Biochemist: How does a binder grip a surface crowded with lysines and arginines, whose charges are already comfortable in water? That is the problem on this face of the UPF0235 protein Hbal_2912, from Hirschia, and our binder is a nanobody.

The target sequence: MSTFWKTRDDDLDIVARVTPNASKDAVEAPEQDAAGRTYLKLRVRAIPDKGKANKAVEKLLASHFNLPKSKVAVVKGSTDRLKTIRISDGADLSSQLAEKYGDRHGDKN

The starting nanobody: QVQLQESGGGLVQAGGSLRLSCAASGSLRRLEDMGWYRQAPGKEREQVAGIDSDGNTYYADSVKGRFTISRDNDTVYLQMNSLKPEDTAVYYCAADDVPLWLYSGSADYWGQGTQVTVSS

Co-folded model of the target and the binder:
């Protein structure tokens, strides 16, 4: 079963589906599509205009993980609802994510 | 700088099999996502199958159970069984160094394509 995050060297990449024009900024539970691919769900109030949604996503995830905004960037899908967000030097967050969302390696209670 | 070279296309009777291969070169780091798209005449390019660096796979509904994607480092394969005339298309190898295309159907690196023709 796939997960929505992956470490790459010292960084962490997150695959997310973003709903702009939402009533609130929120990180929601991950969801799996019919093909078994998993993504993190994000809602942002920002309109989907010229990177405003991307800036809101970066700010939301930085706040969620208690990180400086400068460490969080949308690196793929800047004009799509499906995005890859990179957290610079975020590889050590993988244990926190595994504990909260459970991957196969660390999924035992 | 990443270059993708497809091989294995050709003409096959309906119900037959083909195996496509794609080798990547020029990448400074292991590619994250690799996979296959196809485009039939007069149609939009569609994602067929994908595989990431951990071996997680994606298949379009139209090919599930018939096609199998596999990977050895930066070489990706597509085993196509039980081929149908509607599988006739140019098949493109695609790759990306970030983990998005398995979900969005978009990739940064593309091969030139190999023709697959399935006769009835």
């Amino acid at each position: 079963m796939s997960t929505f995050w992956k470490t790459r060297d010292d960084d962490l990449d997150i695959v997310a589906r973003v709903t702009p024009n939402a009533s609130k900024d929120a990180v929601e539970a991950p969801e799996q599509d019919a093909a078994g691919r998993t993504y993190l769900k994000l809602r942002v109030r920002a309109i989907p205009d010229k990177g405003k949604a991307n800036k809101a996503v970066e700010k939301l995830l930085a706040s969620h993980f208690n990180l400086p905004k400068s460490k969080v960037a949308v690196v793929k899908g800047s004009t799509d609802r499906l995005k890859t967000i990179r957290i610079s030097d975020g590889a050590d967050l993988s244990s926190q994510l595994a504990e909260k969302y459970g991957d196969r390696h660390g999924d035992k209670n | 700088q990443v270059q993708l070279q497809e091989s294995g296309g050709g003409l096959v009777q309906a119900g037959g099999s083909l195996r496509l291969s794609c080798a990547a070169s020029g990448s400074l780091r292991r590619l994250e996502d690799m996979g296959w798209y196809r485009q039939a005449p007069g149609k939009e390019r569609e994602q067929v199958a994908g595989i990431d660096s951990d071996g997680n796979t994606y298949y379009a509904d139209s090919v599930k159970g018939r096609f199998t994607i596999s990977r050895d480092n930066d070489t990706v394969y597509l085993q196509m069984n039980s081929l149908k005339p509607e599988d006739t298309a140019v098949y493109y190898c695609a790759a990306d160094d970030v983990p998005l295309w398995l979900y969005s159907g978009s990739a940064d690196y593309w091969g030139q394509g190999t023709q697959v023709t399935v006769s009835s």

Structural biologist: The site is mostly strands, with flanking loops. Every structure and binding change here is a computed prediction, not an observation. Numbering runs sequentially along each chain, without an antibody scheme.

Biochemist: The starting nanobody is our working design. What should R30W+D52N, in CDR1 and CDR2, do to target engagement?

Structural biologist: Weaker engagement is predicted. R30 hydrogen-bonds through its backbone to target R8, and D52 forms a salt bridge with target K6. Neutral asparagine cannot keep that charge pairing, but the variant has no reliable placement, and either mutation could be responsible.

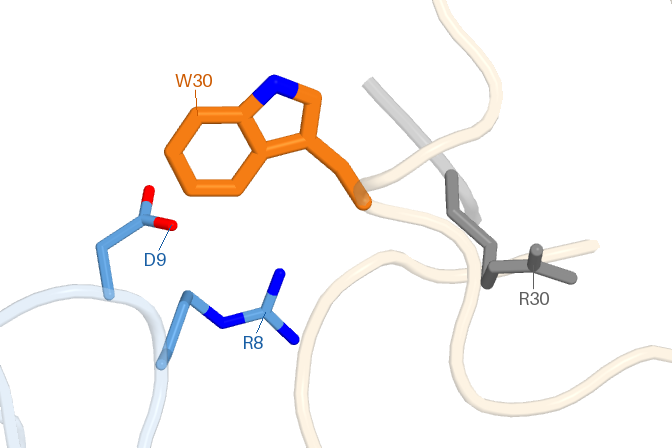
R30W near target R8 and D9, with the old side chain gray, the new one orange and target residues blue. Dashes in these pictures mark polar contacts in a single prediction; the text goes by what most predictions agree on, which may be fewer bonds.

Biochemist: How would you rate D54Y, in CDR2?

Structural biologist: Harmful, by prediction. D54 also pairs with target K6. The variant's binding mode is uncertain, but I infer that an aromatic ring is a poor substitute for a carboxylate beside this lysine.

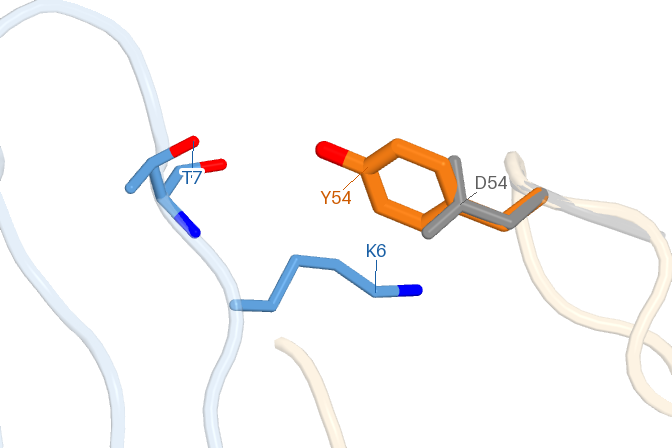
D54Y laid onto the earlier design's pose, near target K6 and T7.

Biochemist: Is E32I+S53N, in CDR1 and CDR2, a poorer binder than the working design?

Structural biologist: Yes, it is predicted to be poorer. E32 bridges to target K6 and R8, while S53 only grazes K6. Isoleucine removes the charge, making it my main suspect, though the mutations come together and no dependable pose emerges.

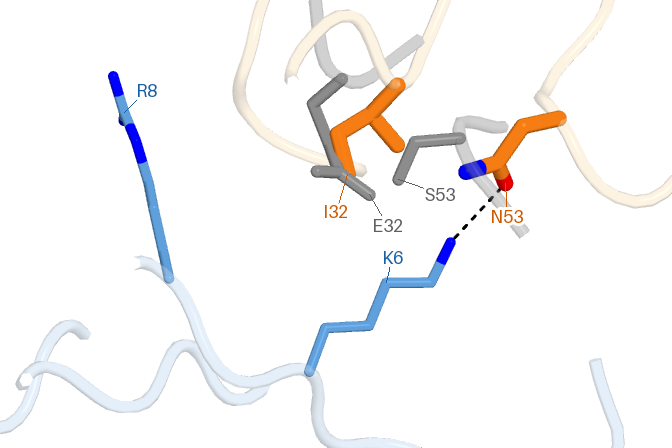
E32I+S53N near target K6 and R8.

Biochemist: Does N56T+D108Y, in CDR2 and CDR3, lose affinity?

Structural biologist: Yes, predicted affinity falls. N56 rests against target S2, and D108 forms a salt bridge with target K76. Tyrosine gives up that charge, a plausible cost, but the new contacts are unresolved and N56T may contribute.

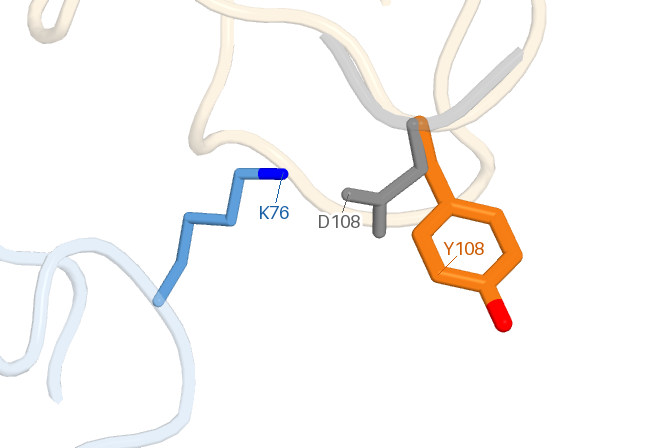
D108Y laid onto the earlier design's pose, near target K76.

Biochemist: What is the net effect of D96S+Y103R, both in CDR3?

Structural biologist: A predicted net loss. D96 pairs with target K76, and Y103 lies against target R37 and L82. Removing an acid and adding a base both look unsuited to this positive surface, though the variant cannot be placed well enough to check.

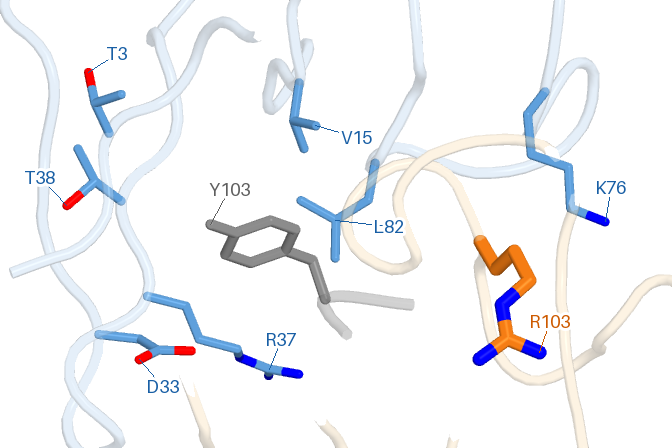
Y103R laid onto the earlier design's pose, with target R37, K76 and L82 among its neighbors.

Biochemist: What do you expect from D96T+D97E, in the same loop?

Structural biologist: Weaker engagement, in the model, with no settled pose. Threonine, like serine, removes D96's charge beside target K76. D97 binds target R8 through its backbone, which glutamate could also do, so I suspect position 96 without being able to isolate it.

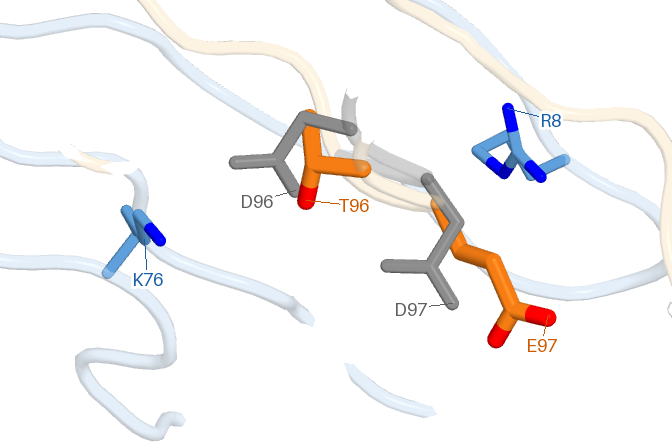
D96T+D97E near target R8 and K76.

Biochemist: Your rating for D54W+Y58E+Y59P, all in CDR2?

Structural biologist: Harmful, the model suggests, and the placement is doubtful. D54 again loses its charge beside target K6. Y58 gives up the ring that lies against target A35 and R37. Y59 has no steady contact, but proline could distort its backbone. Any of these might matter.

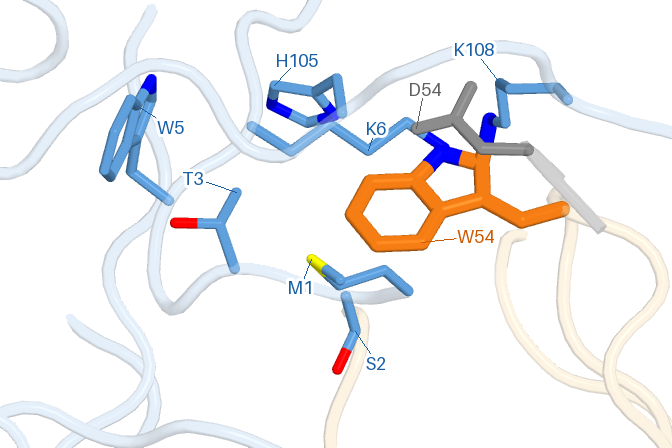
D54W with surrounding target residues, including T3, W5 and K6.

Biochemist: Is D52E, on its own, a poorer binder?

Structural biologist: Yes, according to the prediction. Glutamate keeps the charge that D52 offers target K6 but adds a methylene, and the pose becomes uncertain. I infer that reach and geometry matter here as well as charge.

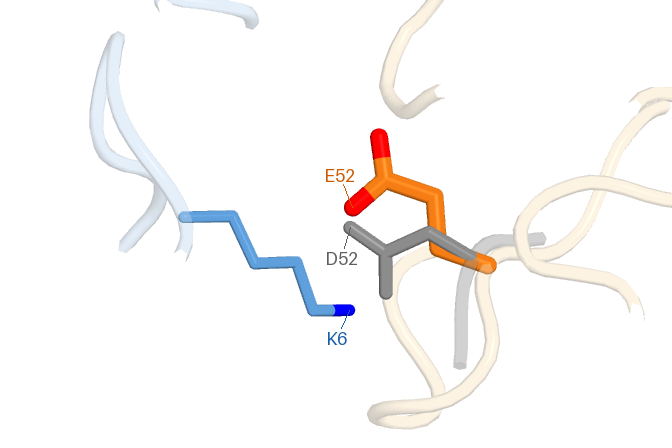
D52E near target K6.

Biochemist: Does L100F, in CDR3, lose affinity?

Structural biologist: No, predicted affinity is about the same, but the pose shifts. Leucine sits against target K76, L82 and K83. Phenylalanine instead meets target F4 to K6 and D13 to V15, and its backbone hydrogen-bonds to R37. Binder W101 picks up target K76 and T84, while binder D52, N56 and Y58 lose contacts. The trade seems even, and the working design stays.

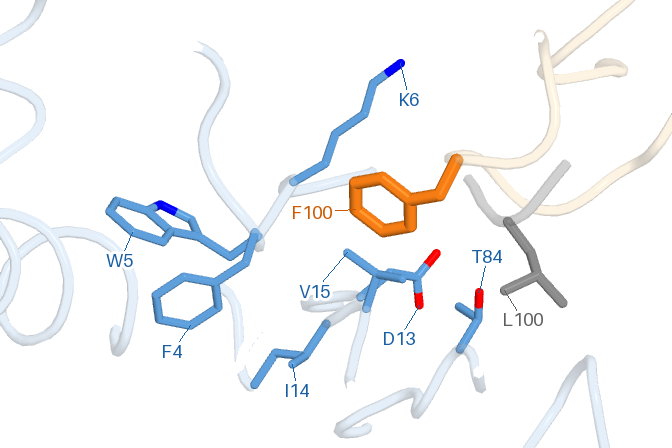
L100F with nearby target residues, including F4, W5, K6 and V15.

Biochemist: What is the net effect of V98Q, also in CDR3?

Structural biologist: A net loss in predicted binding. V98 nestles against target K76. Glutamine is longer and more polar, so perhaps this spot prefers a compact, nonpolar side chain, though there is no trustworthy pose to confirm it.

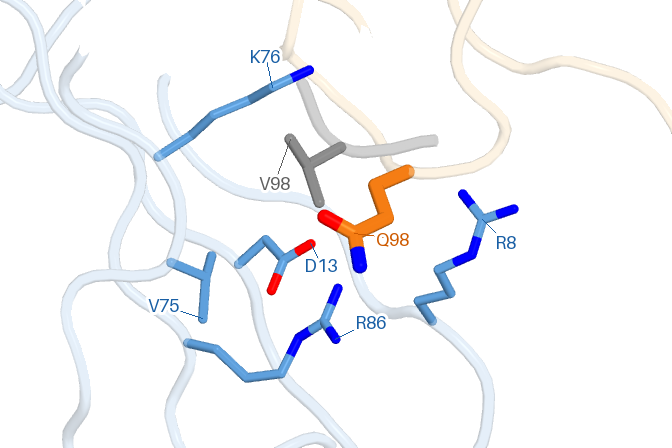
V98Q near target R8, D13, K76 and R86.

Biochemist: What should P99L+L100H, in CDR3, do to engagement?

Structural biologist: Much stronger engagement is predicted, and this becomes the working design. P99 touches target D13, V15 and T84; leucine lies against K6 and V15 and keeps the backbone hydrogen bond to T84. H100 preserves leucine's contacts with target K76, L82 and K83, and adds hydrogen bonds to T84 and the L82 backbone. A ring that both fills space and hydrogen-bonds plausibly suits an exposed strand, though the credit belongs to the pair.

Elsewhere, binder Y58 reaches target G36, and binder Y59 and framework K64 hydrogen-bond to the backbones of target A35 and A34, respectively. Binder R30 and E32 lose their bonds to target R8.

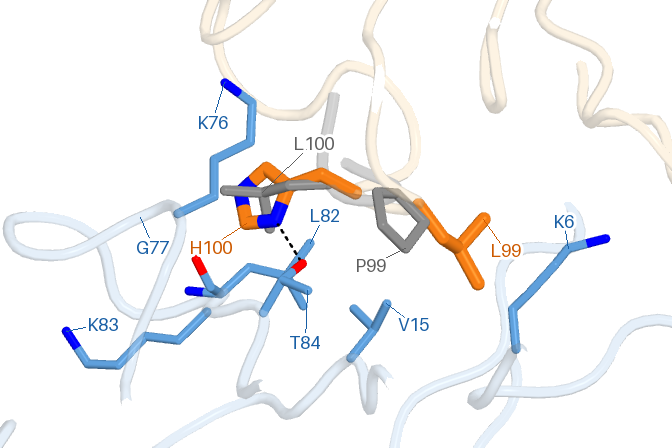
P99L+L100H among target K6, V15, K76, L82, K83 and T84.

Biochemist: How does N56Y+V98R, in CDR2 and CDR3, rate against that new working design?

Structural biologist: Very harmful, by prediction, with no clear binding mode. Tyrosine adds bulk where N56 meets target S2, and arginine brings positive charge where V98 meets target K76. Repulsion is plausible, as is the poor fit suspected for glutamine, but the mutations are not separated.

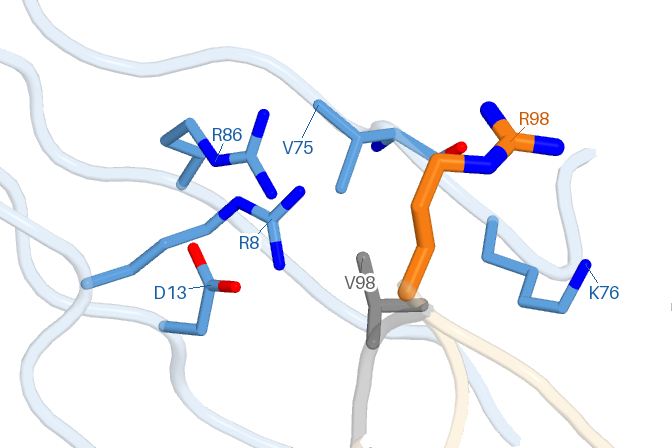
V98R laid onto the earlier design's pose, near target R8, D13, K76 and R86.

Biochemist: Is Y58N+L99P+H100F, in CDR2 and CDR3, a poorer binder?

Structural biologist: Yes, far poorer in the model, and its pose is unresolved. Asparagine removes the ring lying along target A35, G36 and R37. Proline returns at 99, and phenylalanine cannot make histidine's side-chain hydrogen bonds to target L82 and T84. Undoing the last gain probably explains much of this, with Y58N perhaps adding to it.

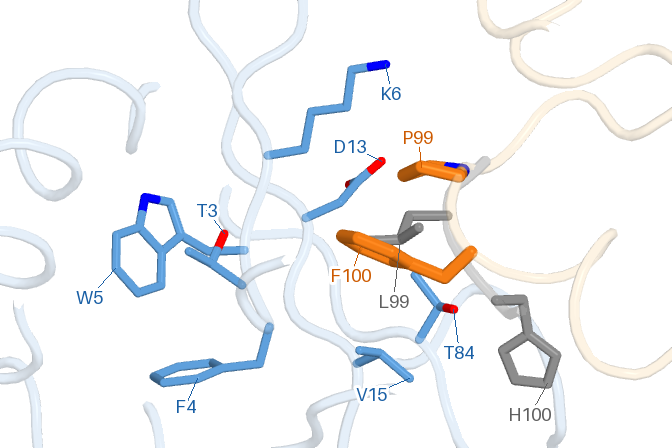
L99P+H100F near target residues including F4, K6, V15 and T84.

Biochemist: Does T57I+Y58W+D97E, across the same loops, lose affinity?

Structural biologist: No, it gains predicted affinity and becomes the working design. W58 lies against target A35 and R37, much as tyrosine does, and its broader ring may cover them better. I57 only brushes target A35, and E97 keeps the backbone bond to target R8. Binder W101 gains contact with target T38, while binder Q47 loses a hydrogen bond to target R37. No single mutation can claim the gain, but glutamate at 97 is tolerated here, which supports my suspicion of D96T.

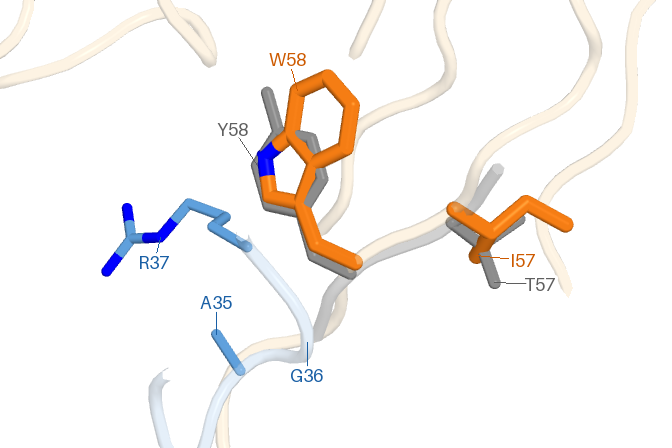
T57I+Y58W beside target A35, G36 and R37.

Biochemist: What is the net effect of Y59T, in CDR2?

Structural biologist: A predicted net gain, so it is carried forward. Threonine keeps tyrosine's backbone-to-backbone hydrogen bond with target A35, and binder D54 gains a salt bridge with target R104. The local contact does not explain the improvement; the smaller side chain may let CDR2 settle differently.

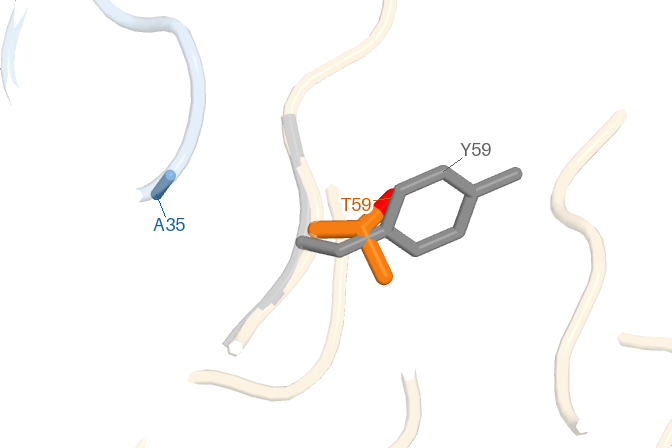
Y59T beside target A35.

Biochemist: What do you expect from V98H+S106E+D108A, all in CDR3?

Structural biologist: Much weaker predicted engagement, with a shifted pose. V98 now makes only glancing contacts, whereas histidine presses against target V75, K76 and T84. But S106's backbone hydrogen bond and D108's salt bridge to target K76 both disappear, and the new glutamate hardly reaches it. Binder R30 and E32 regain target R8, while binder T59 and K64 release the target's A34–A35 backbone and binder D52 loses target R104. I infer that the added contacts cannot replace those anchors.

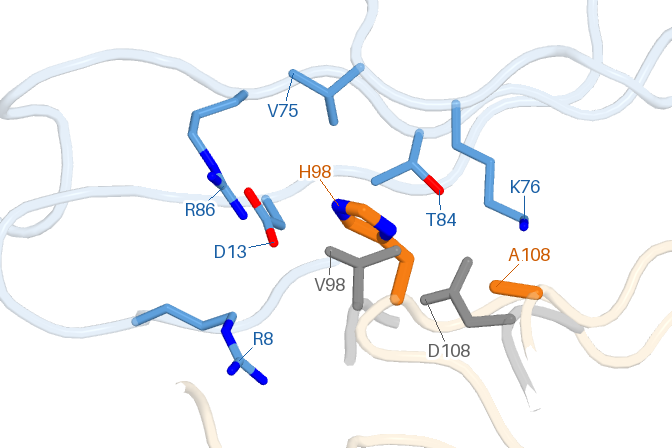
V98H+D108A near target residues including V75, K76 and T84.

Biochemist: And your rating for R29T+E97Y+W101M, in CDR1 and CDR3?

Structural biologist: Very harmful, in the prediction. Threonine relieves R29's like-charge approach to target R8 but sacrifices its salt bridge with target D9. Position 97 makes little contact before or after. W101 lies against target T3, R37 and T38 and hydrogen-bonds to the T38 backbone, whereas methionine holds nothing steadily. The pose shifts: binder R30 engages target R8 and D9, while CDR2 loses its bonds to target R104 and A35. Losing the indole is my leading explanation, though it is not isolated.

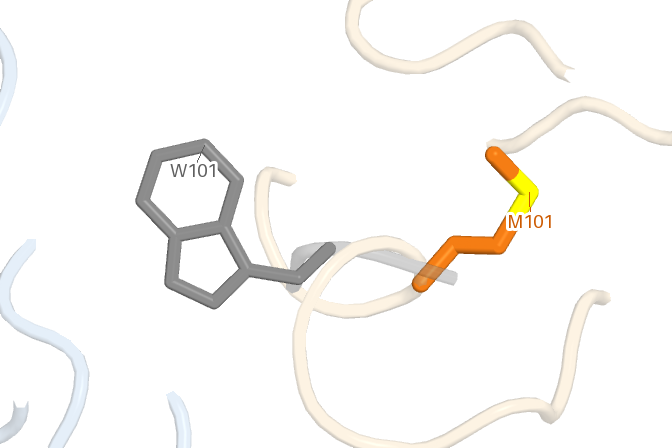
W101M, with the old binder laid onto the new pose and no target residue close enough to be drawn.

Biochemist: Which design comes out best overall?

Structural biologist: The one carrying T57I+Y58W+Y59T+D97E+P99L+L100H. Its modelled interface is confident, and it is predicted to bind far better than the start.

Its sequence: QVQLQESGGGLVQAGGSLRLSCAASGSLRRLEDMGWYRQAPGKEREQVAGIDSDGNIWTADSVKGRFTISRDNDTVYLQMNSLKPEDTAVYYCAADEVLHWLYSGSADYWGQGTQVTVSS

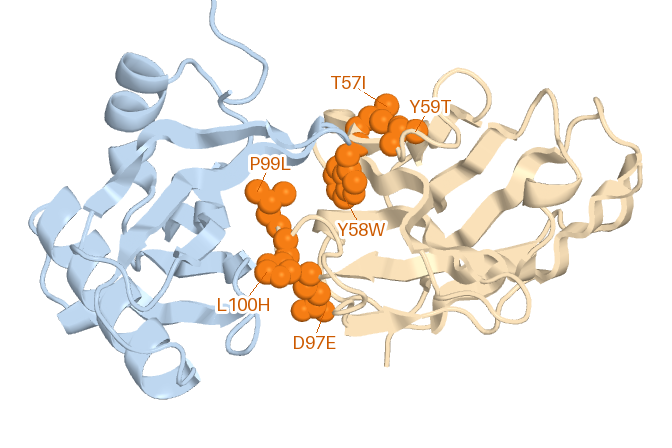
The final complex, with the target pale blue, the binder pale orange and side chains that differ from the start as orange spheres.

Biochemist: So what does this target want from a binder?

Structural biologist: The predictions favor well-placed acids around a patch of close packing and backbone hydrogen bonds. Binder E32 and D54 pair with target K6, D52 and D54 with target R104, and D96 and D108 with target K76. In CDR3, they favor leucine at 99 against target V15, with histidine at 100 bonding to the target's L82 backbone. They also favor large aromatics at 58 and 101 beside target R37, and tyrosine at 103 against target L82. Threonine suits 59, whose backbone joins binder K64 in holding the target's A34–A35 loop.

The predictions disfavor removing those acids, lengthening D52, or replacing V98 with longer polar residues. Variants that add arginine to CDR3 or give up those aromatic rings also fare worse, although always alongside other mutations, so those warnings are less certain.